# Substitutions in a minibinder against a bacterial RNase H domain

The binder covers an exposed β-strand on a bacterial RNase H type-1 domain-containing protein, along with parts of the neighbouring helices. The strand offers backbone groups for pairing and a mixture of hydrophobic, polar and charged side chains.

Target sequence: MKQGSLFGGAQGGSARAYVDGGSRGNPGPAGYGVRIEQEDGTVVELKEALGLTTNNVAEYSGLIAALRWAAANRISTLHVRADSELLVKQMRGEYRVKSPGLQPLHEQARALARQIGDVRFEHVRREFNKDADRLANEAMDEAAAG

Starting binder: DLLRRIEEVIYRALVAVLGPDPRNFEGVVIKAVKVRVDRDGDIDILLQFRRRGIVYTVKYRLPN

Predicted structure:
Amino acid sequence: MKQGSLFGGAQGGSARAYVDGGSRGNPGPAGYGVRIEQEDGTVVELKEALGLTTNNVAEYSGLIAALRWAAANRISTLHVRADSELLVKQMRGEYRVKSPGLQPLHEQARALARQIGDVRFEHVRREFNKDADRLANEAMDEAAAG
Amino acid sequence: DLLRRIEEVIYRALVAVLGPDPRNFEGVVIKAVKVRVDRDGDIDILLQFRRRGIVYTVKYRLPN
């Protein structure tokens, strides 16, 4: 299959998304990074400076960015890897989200996951999430510089 | 002819990230384009752009 088939129909492709987010201070200048690896070898990296917010909000913002990308590209199976055990367990339904600041983001992420259909979450150690971590730090630096 | 190939490369990279609807390309600011042909004739593409606060870097390969 050629590169131009990133937008498959009913059988769309699969992708792996590495997600990280953080802040300098909590709250503080925040950002997220996402690295997406597709079956055809295509790599997409995203980052966004978020202004002043918390670590957990930054992590969920990165997750939402990855999910929006997958939905827009009609990915049929998305494997999400994150260094946040809390985020992974919350998205798997193993932990409740009690924070009012996170509940809307959690609900949005779940709705996007349902739209995609097959989204799988895996906790990975930081050393296996280095690209997303680098992108998140670049975004935090941009947020701090104003 | 080179310009046409570069335009096609940018278009395919934008579609790969934003989807095929051209309205999704509104507000895109191209930051960098790098195109390299490797030893086997495959084309490596790196495109960096910003849209609505998000910076995207797309790396993909077009096999010969």

In the starting design, Val55, Thr57 and Lys59 of the binder's third strand form backbone hydrogen bonds with target Lys47, Glu45 and Val43, respectively. The binder's first helix lies beside target Val44 and Asn73, and its second strand reaches target Glu142.

The structures and the effect of every substitution are inferred by computation, not measured. Each mutant is made from the current lead, the best design so far, and compared with it.

## 1. N64Q

The N64Q mutant is predicted to bind about as strongly as the starting design. Binder Asn64 is the last residue of the chain, and neither it nor glutamine keeps a lasting contact with the target, so the longer amide probably has little to affect. Asn64 stays.

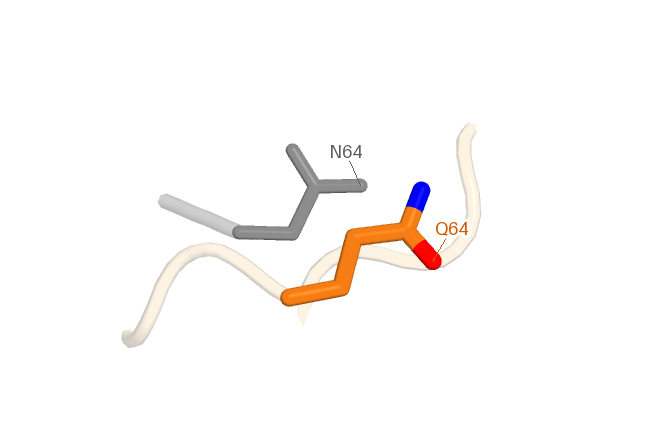
N64Q, with the old side chain gray and the new one orange; target residues, blue in close-ups, are too distant to appear here. Throughout, dashed lines are the polar contacts of just the one model drawn; some don't hold up in repeat predictions, and the text doesn't count them.

## 2. I54D

The binder bearing I54D is predicted to stick to the target far worse than the current lead. Binder Ile54, in the third strand, rests against target Leu46 and Glu48, whereas the aspartate mutant cannot be placed reliably. A carboxylate is probably a poor neighbour for both a hydrophobic leucine and another acid. Ile54 is kept.

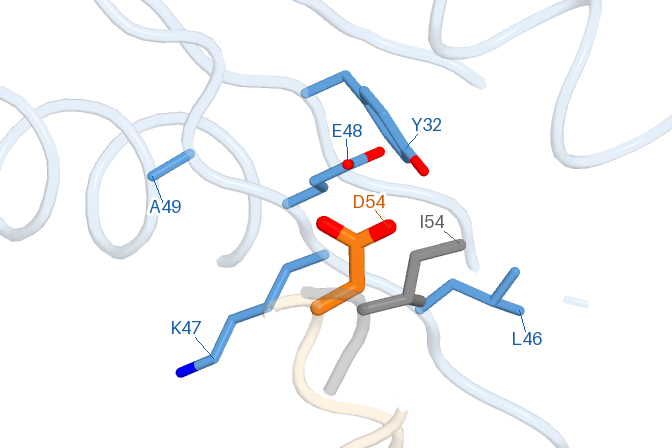
I54D laid onto the earlier design's pose, with target Tyr32, Leu46, Lys47, Glu48 and Ala49.

## 3. V55Q

Predicted binding after V55Q is on par with that of the current lead. Like valine, glutamine at binder position 55 pairs with the backbone of target Lys47 and lies against that residue. Strand pairing uses main-chain atoms, which may explain the tolerance. The substitution is not adopted.

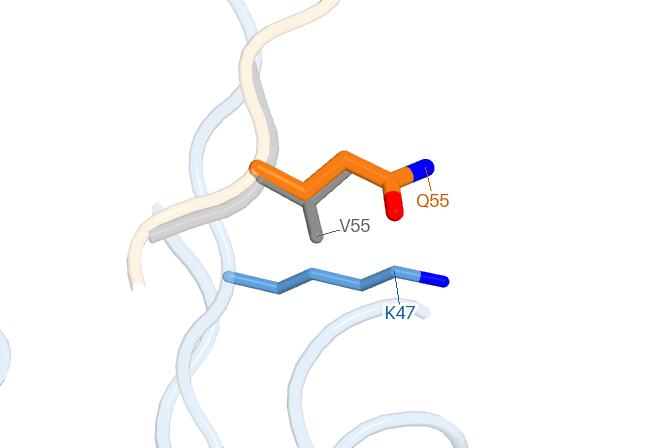
V55Q beside target Lys47.

## 4. Y60E

As a result of Y60E, predicted affinity decreases sharply. Binder Tyr60, in the third strand, sits against target Thr42; with glutamate, no dependable arrangement of the complex emerges. A flexible, charged side chain likely cannot replace the ring's broad packing surface. Tyr60 stays.

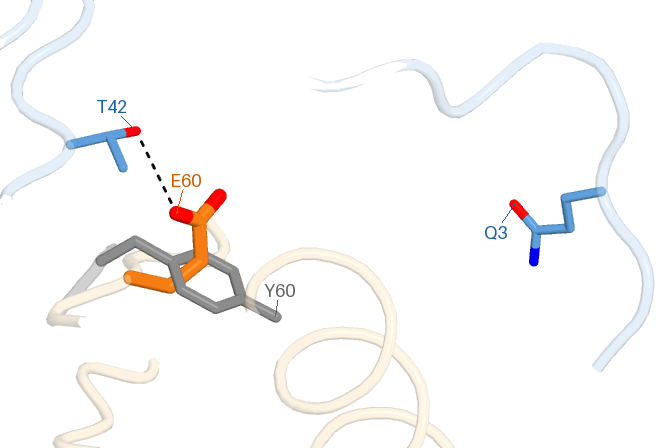
Y60E with target Gln3 and Thr42.

## 5. V55S

The V55S mutant is predicted to bind more strongly than the current lead. Binder Ser55 keeps valine's backbone hydrogen bond and packing with target Lys47. Serine is smaller and more polar, but the unchanged contacts do not explain the gain. This mutant becomes the current lead.

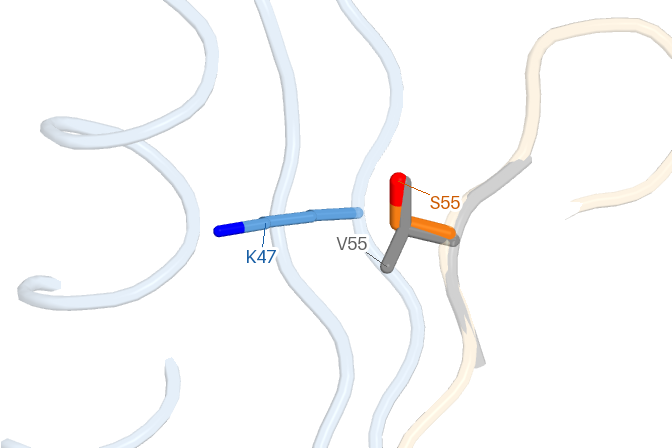
V55S beside target Lys47.

## 6. Y56E

The binder bearing Y56E is expected to hold the target far less well than the current lead. Binder Tyr56, in the third strand, covers target Leu46, and the glutamate mutant has no well-defined placement. Burying a charge against leucine would strip away its water with little in return, a plausible cause of the loss. Tyr56 is retained.

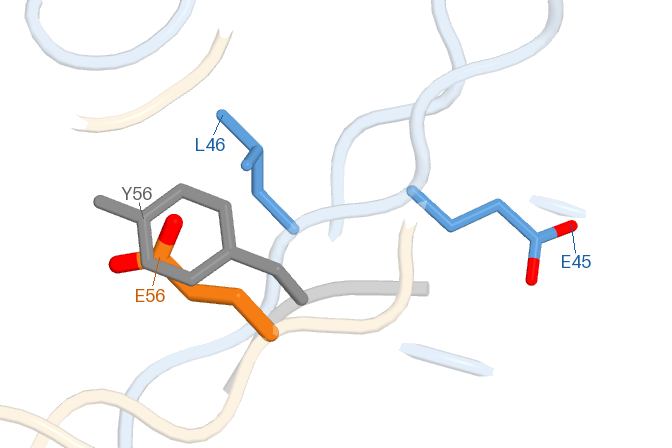
Y56E with target Glu45 and Leu46.

## 7. Y56T

Modelled binding after Y56T is far worse than that of the current lead. Binder Thr56 gives up target Leu46 and only grazes Lys47 and Glu48. The binder moves, its Ile54 also leaves Leu46, and its Val17 loses target Val44 and Asn73. Threonine is neutral, so charge cannot account for both results at this position; the missing aromatic ring is the likelier common cause. Tyr56 stays.

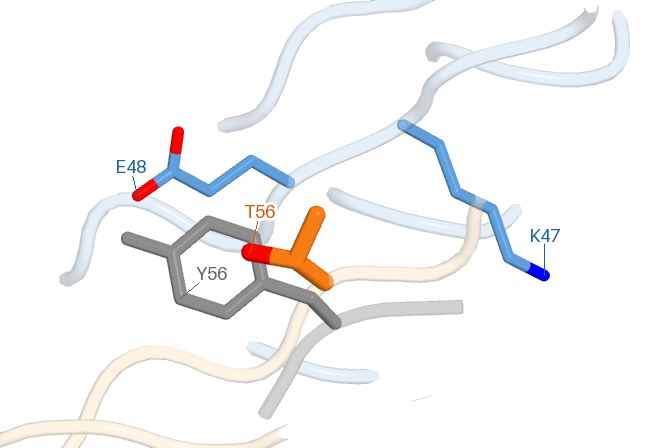
Y56T with target Lys47 and Glu48, the old binder laid onto the new pose.

## 8. V17I

With V17I, predicted affinity decreases. Binder Val17, in the first helix, touches target Val44 and makes a backbone hydrogen bond to Asn73. Isoleucine keeps the bond but loses the Val44 contact, which binder Val58 picks up. The extra carbon may be hard to accommodate between helix and target. The lead is unchanged.

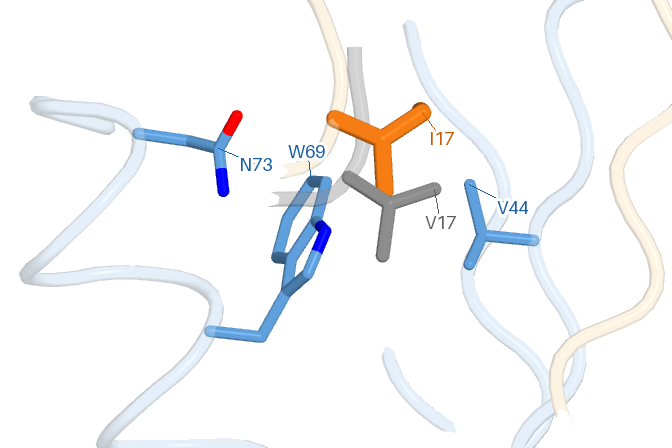
V17I with target Val44, Trp69 and Asn73.

## 9. I54L

The I54L mutant is predicted to bind far more weakly than the current lead. Binder Leu54 still meets target Glu48 but loses Leu46. The binder shifts, and its Val17 separates from target Val44 and Asn73. Leucine and isoleucine are isomers that branch at different carbons, so this site appears to need a particular shape as well as hydrophobicity. Ile54 is kept.

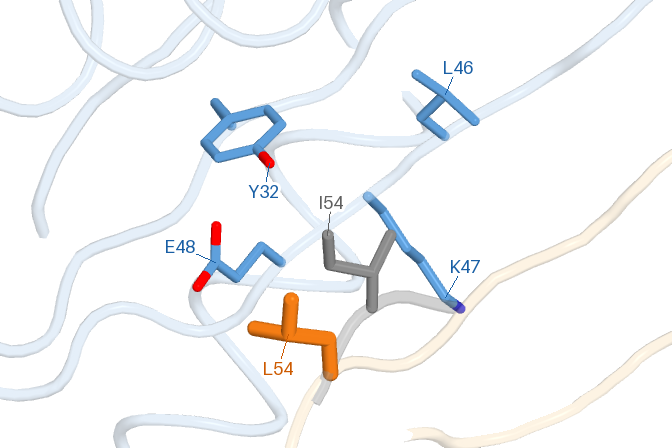
I54L with target Tyr32, Leu46, Lys47 and Glu48.

## 10. G53K

The binder bearing G53K is predicted to stick far worse than the current lead. Binder Gly53, in the loop before the third strand, only brushes target Lys47 and Glu48. Lysine pairs with the backbone of target Ala49 and lies against Ala49 and Glu142. The binder repositions, bringing its Arg12, Val15 and Ala16 against target Asn73, Ala72 and Trp69, respectively.

Meanwhile, binder Val17 loses target Val44 and Asn73, and binder Arg50 loses its salt bridge to Glu142. The new contacts apparently do not compensate for the arrangement they displace. Gly53 stays.

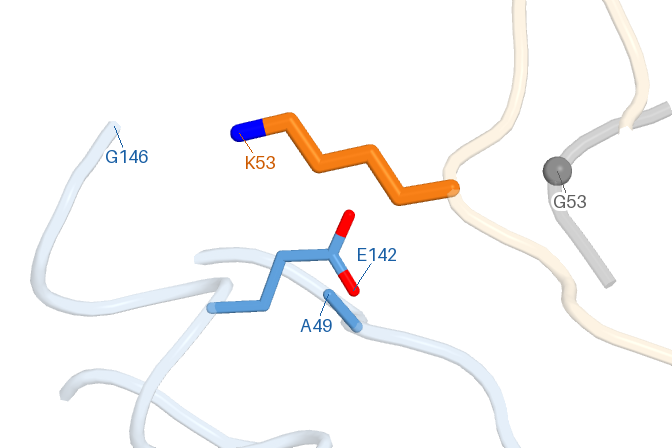
G53K with target Ala49, Glu142 and Gly146.

## 11. R50H

Predicted binding after R50H is worse than that of the current lead. Binder Arg50, in the second strand, forms a salt bridge with target Glu142, while histidine finds no stable partner. Being shorter and mostly uncharged at neutral pH, it probably lacks both the reach and the charge required. Arg50 is retained.

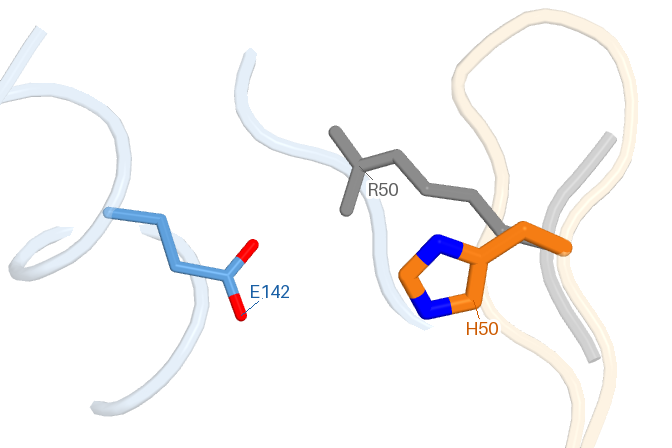
R50H with target Glu142.

## 12. S55I

As a result of S55I, computed affinity decreases. Binder Ile55 preserves the backbone bond and packing with target Lys47, and binder Lys59 even gains a salt bridge to target Glu45. These contacts leave the decline unexplained. The lead keeps Ser55.

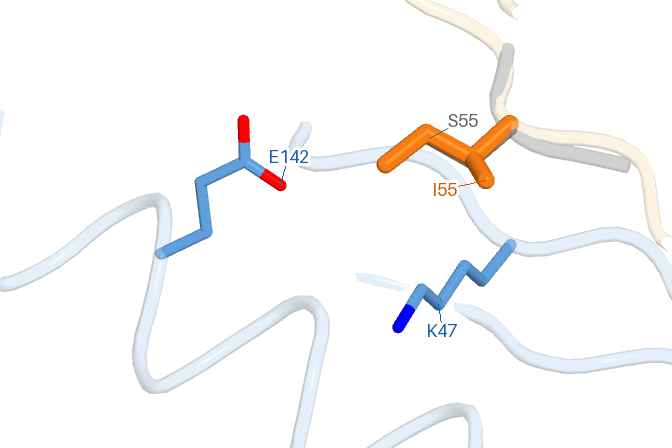
S55I with target Lys47 and Glu142.

## 13. S55W

The S55W mutant is predicted to bind more strongly than the current lead. Binder Trp55 maintains the backbone bond and packing with target Lys47, and binder Lys59 is no longer close to the similarly charged target Arg35. Reduced repulsion may help, as may an indole surface against lysine's long side chain. Size alone is no guide, since serine outranks both valine and isoleucine. Trp55 is carried forward.

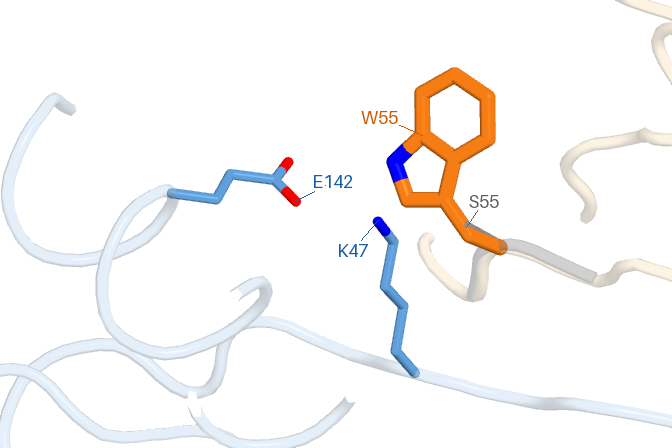
S55W with target Lys47 and Glu142.

## 14. L18M

The binder bearing L18M is expected to stick far worse than the current lead. Binder Leu18, in the first helix, has only marginal contact with target Ala72, and methionine makes no persistent contact. Binder Lys59 also returns to the vicinity of target Arg35. These changes hardly explain so large a loss, though leucine might help seat the helix within the binder. Leu18 stays.

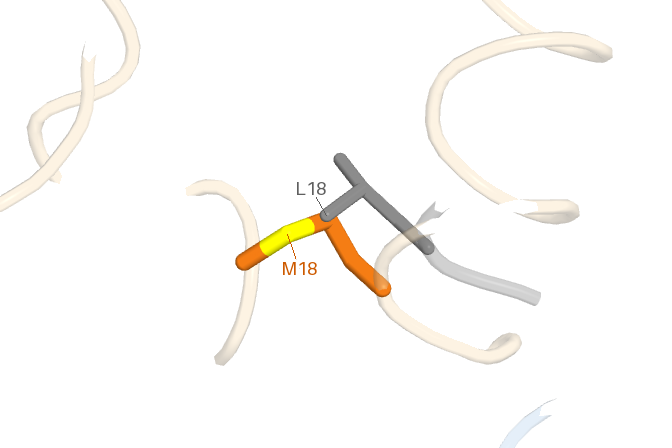
L18M, with no target residue near enough to be drawn.

## 15. A16Y

Modelled binding after A16Y is far worse than that of the current lead. Binder Ala16, in the first helix, makes a backbone hydrogen bond to target Trp69. Tyrosine instead presses against target Leu6, Thr42 and Trp69 and hydrogen-bonds to Gln38. Despite those contacts, its bulk may prevent the close approach that the backbone bond needs. Ala16 is kept.

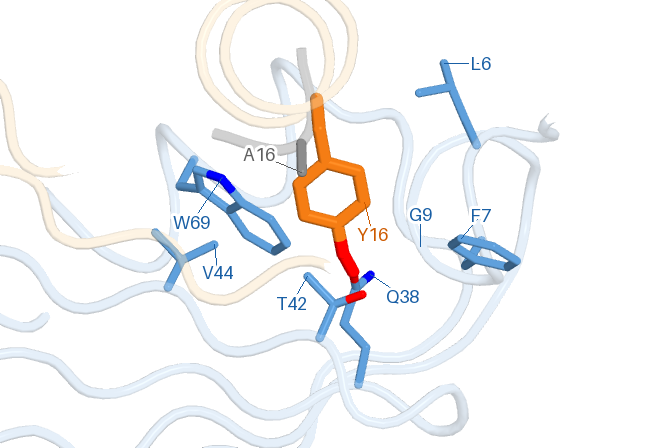
A16Y among target residues including Leu6, Gln38, Thr42 and Trp69.

## 16. T57H

With T57H, predicted affinity decreases. Both residues at binder position 57 pair with the backbone of target Glu45, so the contacts offer no explanation. Threonine's strong preference for β-strands is one possible factor. Thr57 stays.

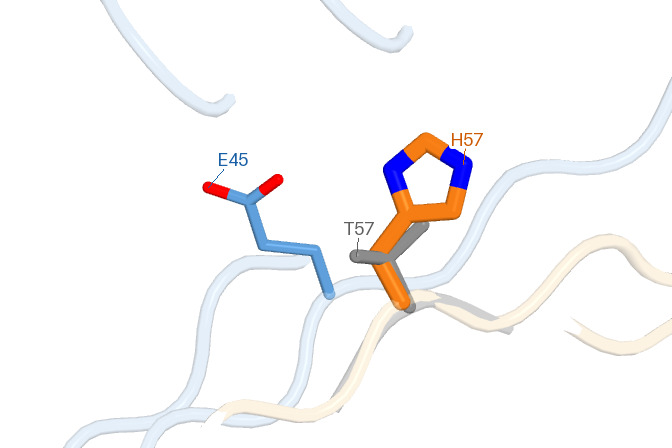
T57H beside target Glu45.

## 17. V17G

The V17G mutant is predicted to bind far more strongly than the current lead. Binder Val17's packing against target Val44 and its backbone bond to Asn73 give way to glancing contacts with Val44, Trp69 and Asn73. Lost contacts do not themselves explain a gain, but removing the side chain may let the helix settle more comfortably, consistent with the decline for the larger isoleucine. Gly17 joins Trp55 in the current lead.

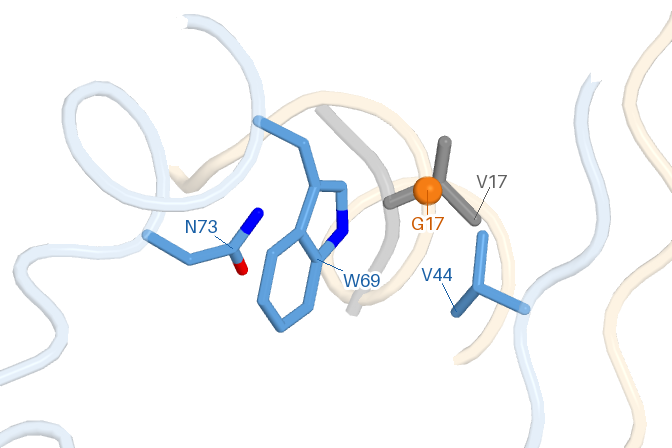
V17G with target Val44, Trp69 and Asn73.

## 18. G17L

The binder bearing G17L is predicted to stick far worse than the current lead. Binder Leu17 only skims target Trp69 and Asn73, the light touch on Val44 disappears, and the binder shifts. Alongside the valine and isoleucine results, this suggests there is little room for a side chain here. Gly17 is retained.

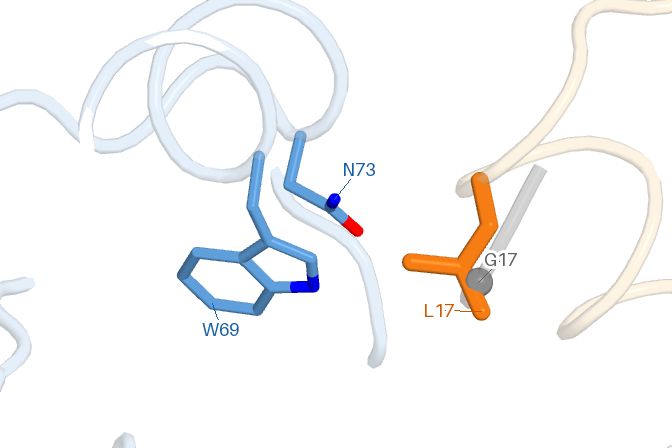
G17L with target Trp69 and Asn73, the old binder laid onto the new pose.

## What this target wants from a binder

The best design of the series is V17G+W55-bearing, differing from the start by V17G+V55W. It is predicted to bind far better than the starting design, and its interface is modelled with confidence.

Final binder: DLLRRIEEVIYRALVAGLGPDPRNFEGVVIKAVKVRVDRDGDIDILLQFRRRGIWYTVKYRLPN

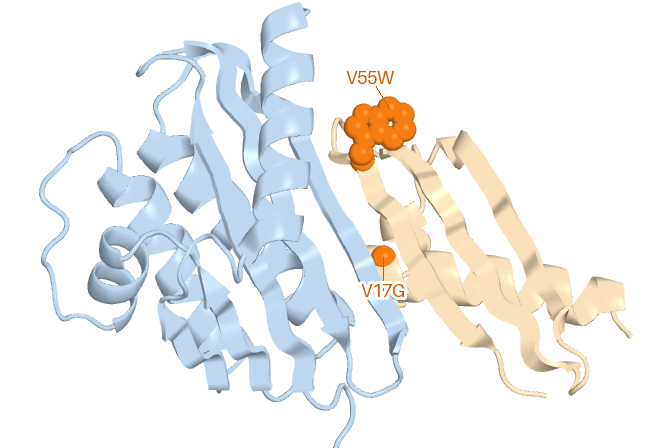
The whole final complex, with the target pale blue, the binder pale orange and the side chains that differ from the start as orange spheres.

The predictions favor a binder strand that pairs through positions 55, 57 and 59 with the backbone of target Lys47, Glu45 and Val43. The alternating binder positions supply hydrophobic or aromatic packing: Ile54 against target Leu46 and Glu48, Tyr56 against Leu46, Val58 against Val44, and Tyr60 against Thr42. Tryptophan ranks highest of the residues tried at 55, and threonine is preferred to histidine at 57.

Around that strand, they favor binder Arg50 for its salt bridge to target Glu142, glycine at loop position 53, and small residues where the first helix meets the target, namely Ala16 and Gly17, with Leu18 preserved beside them.

They disfavor acids at binder positions 54, 56 and 60, a small polar replacement for Tyr56, and bulk at 16, 17 and 53. Even the conservative I54L and L18M carry large predicted costs, and added contacts alone are no sign of better predicted binding.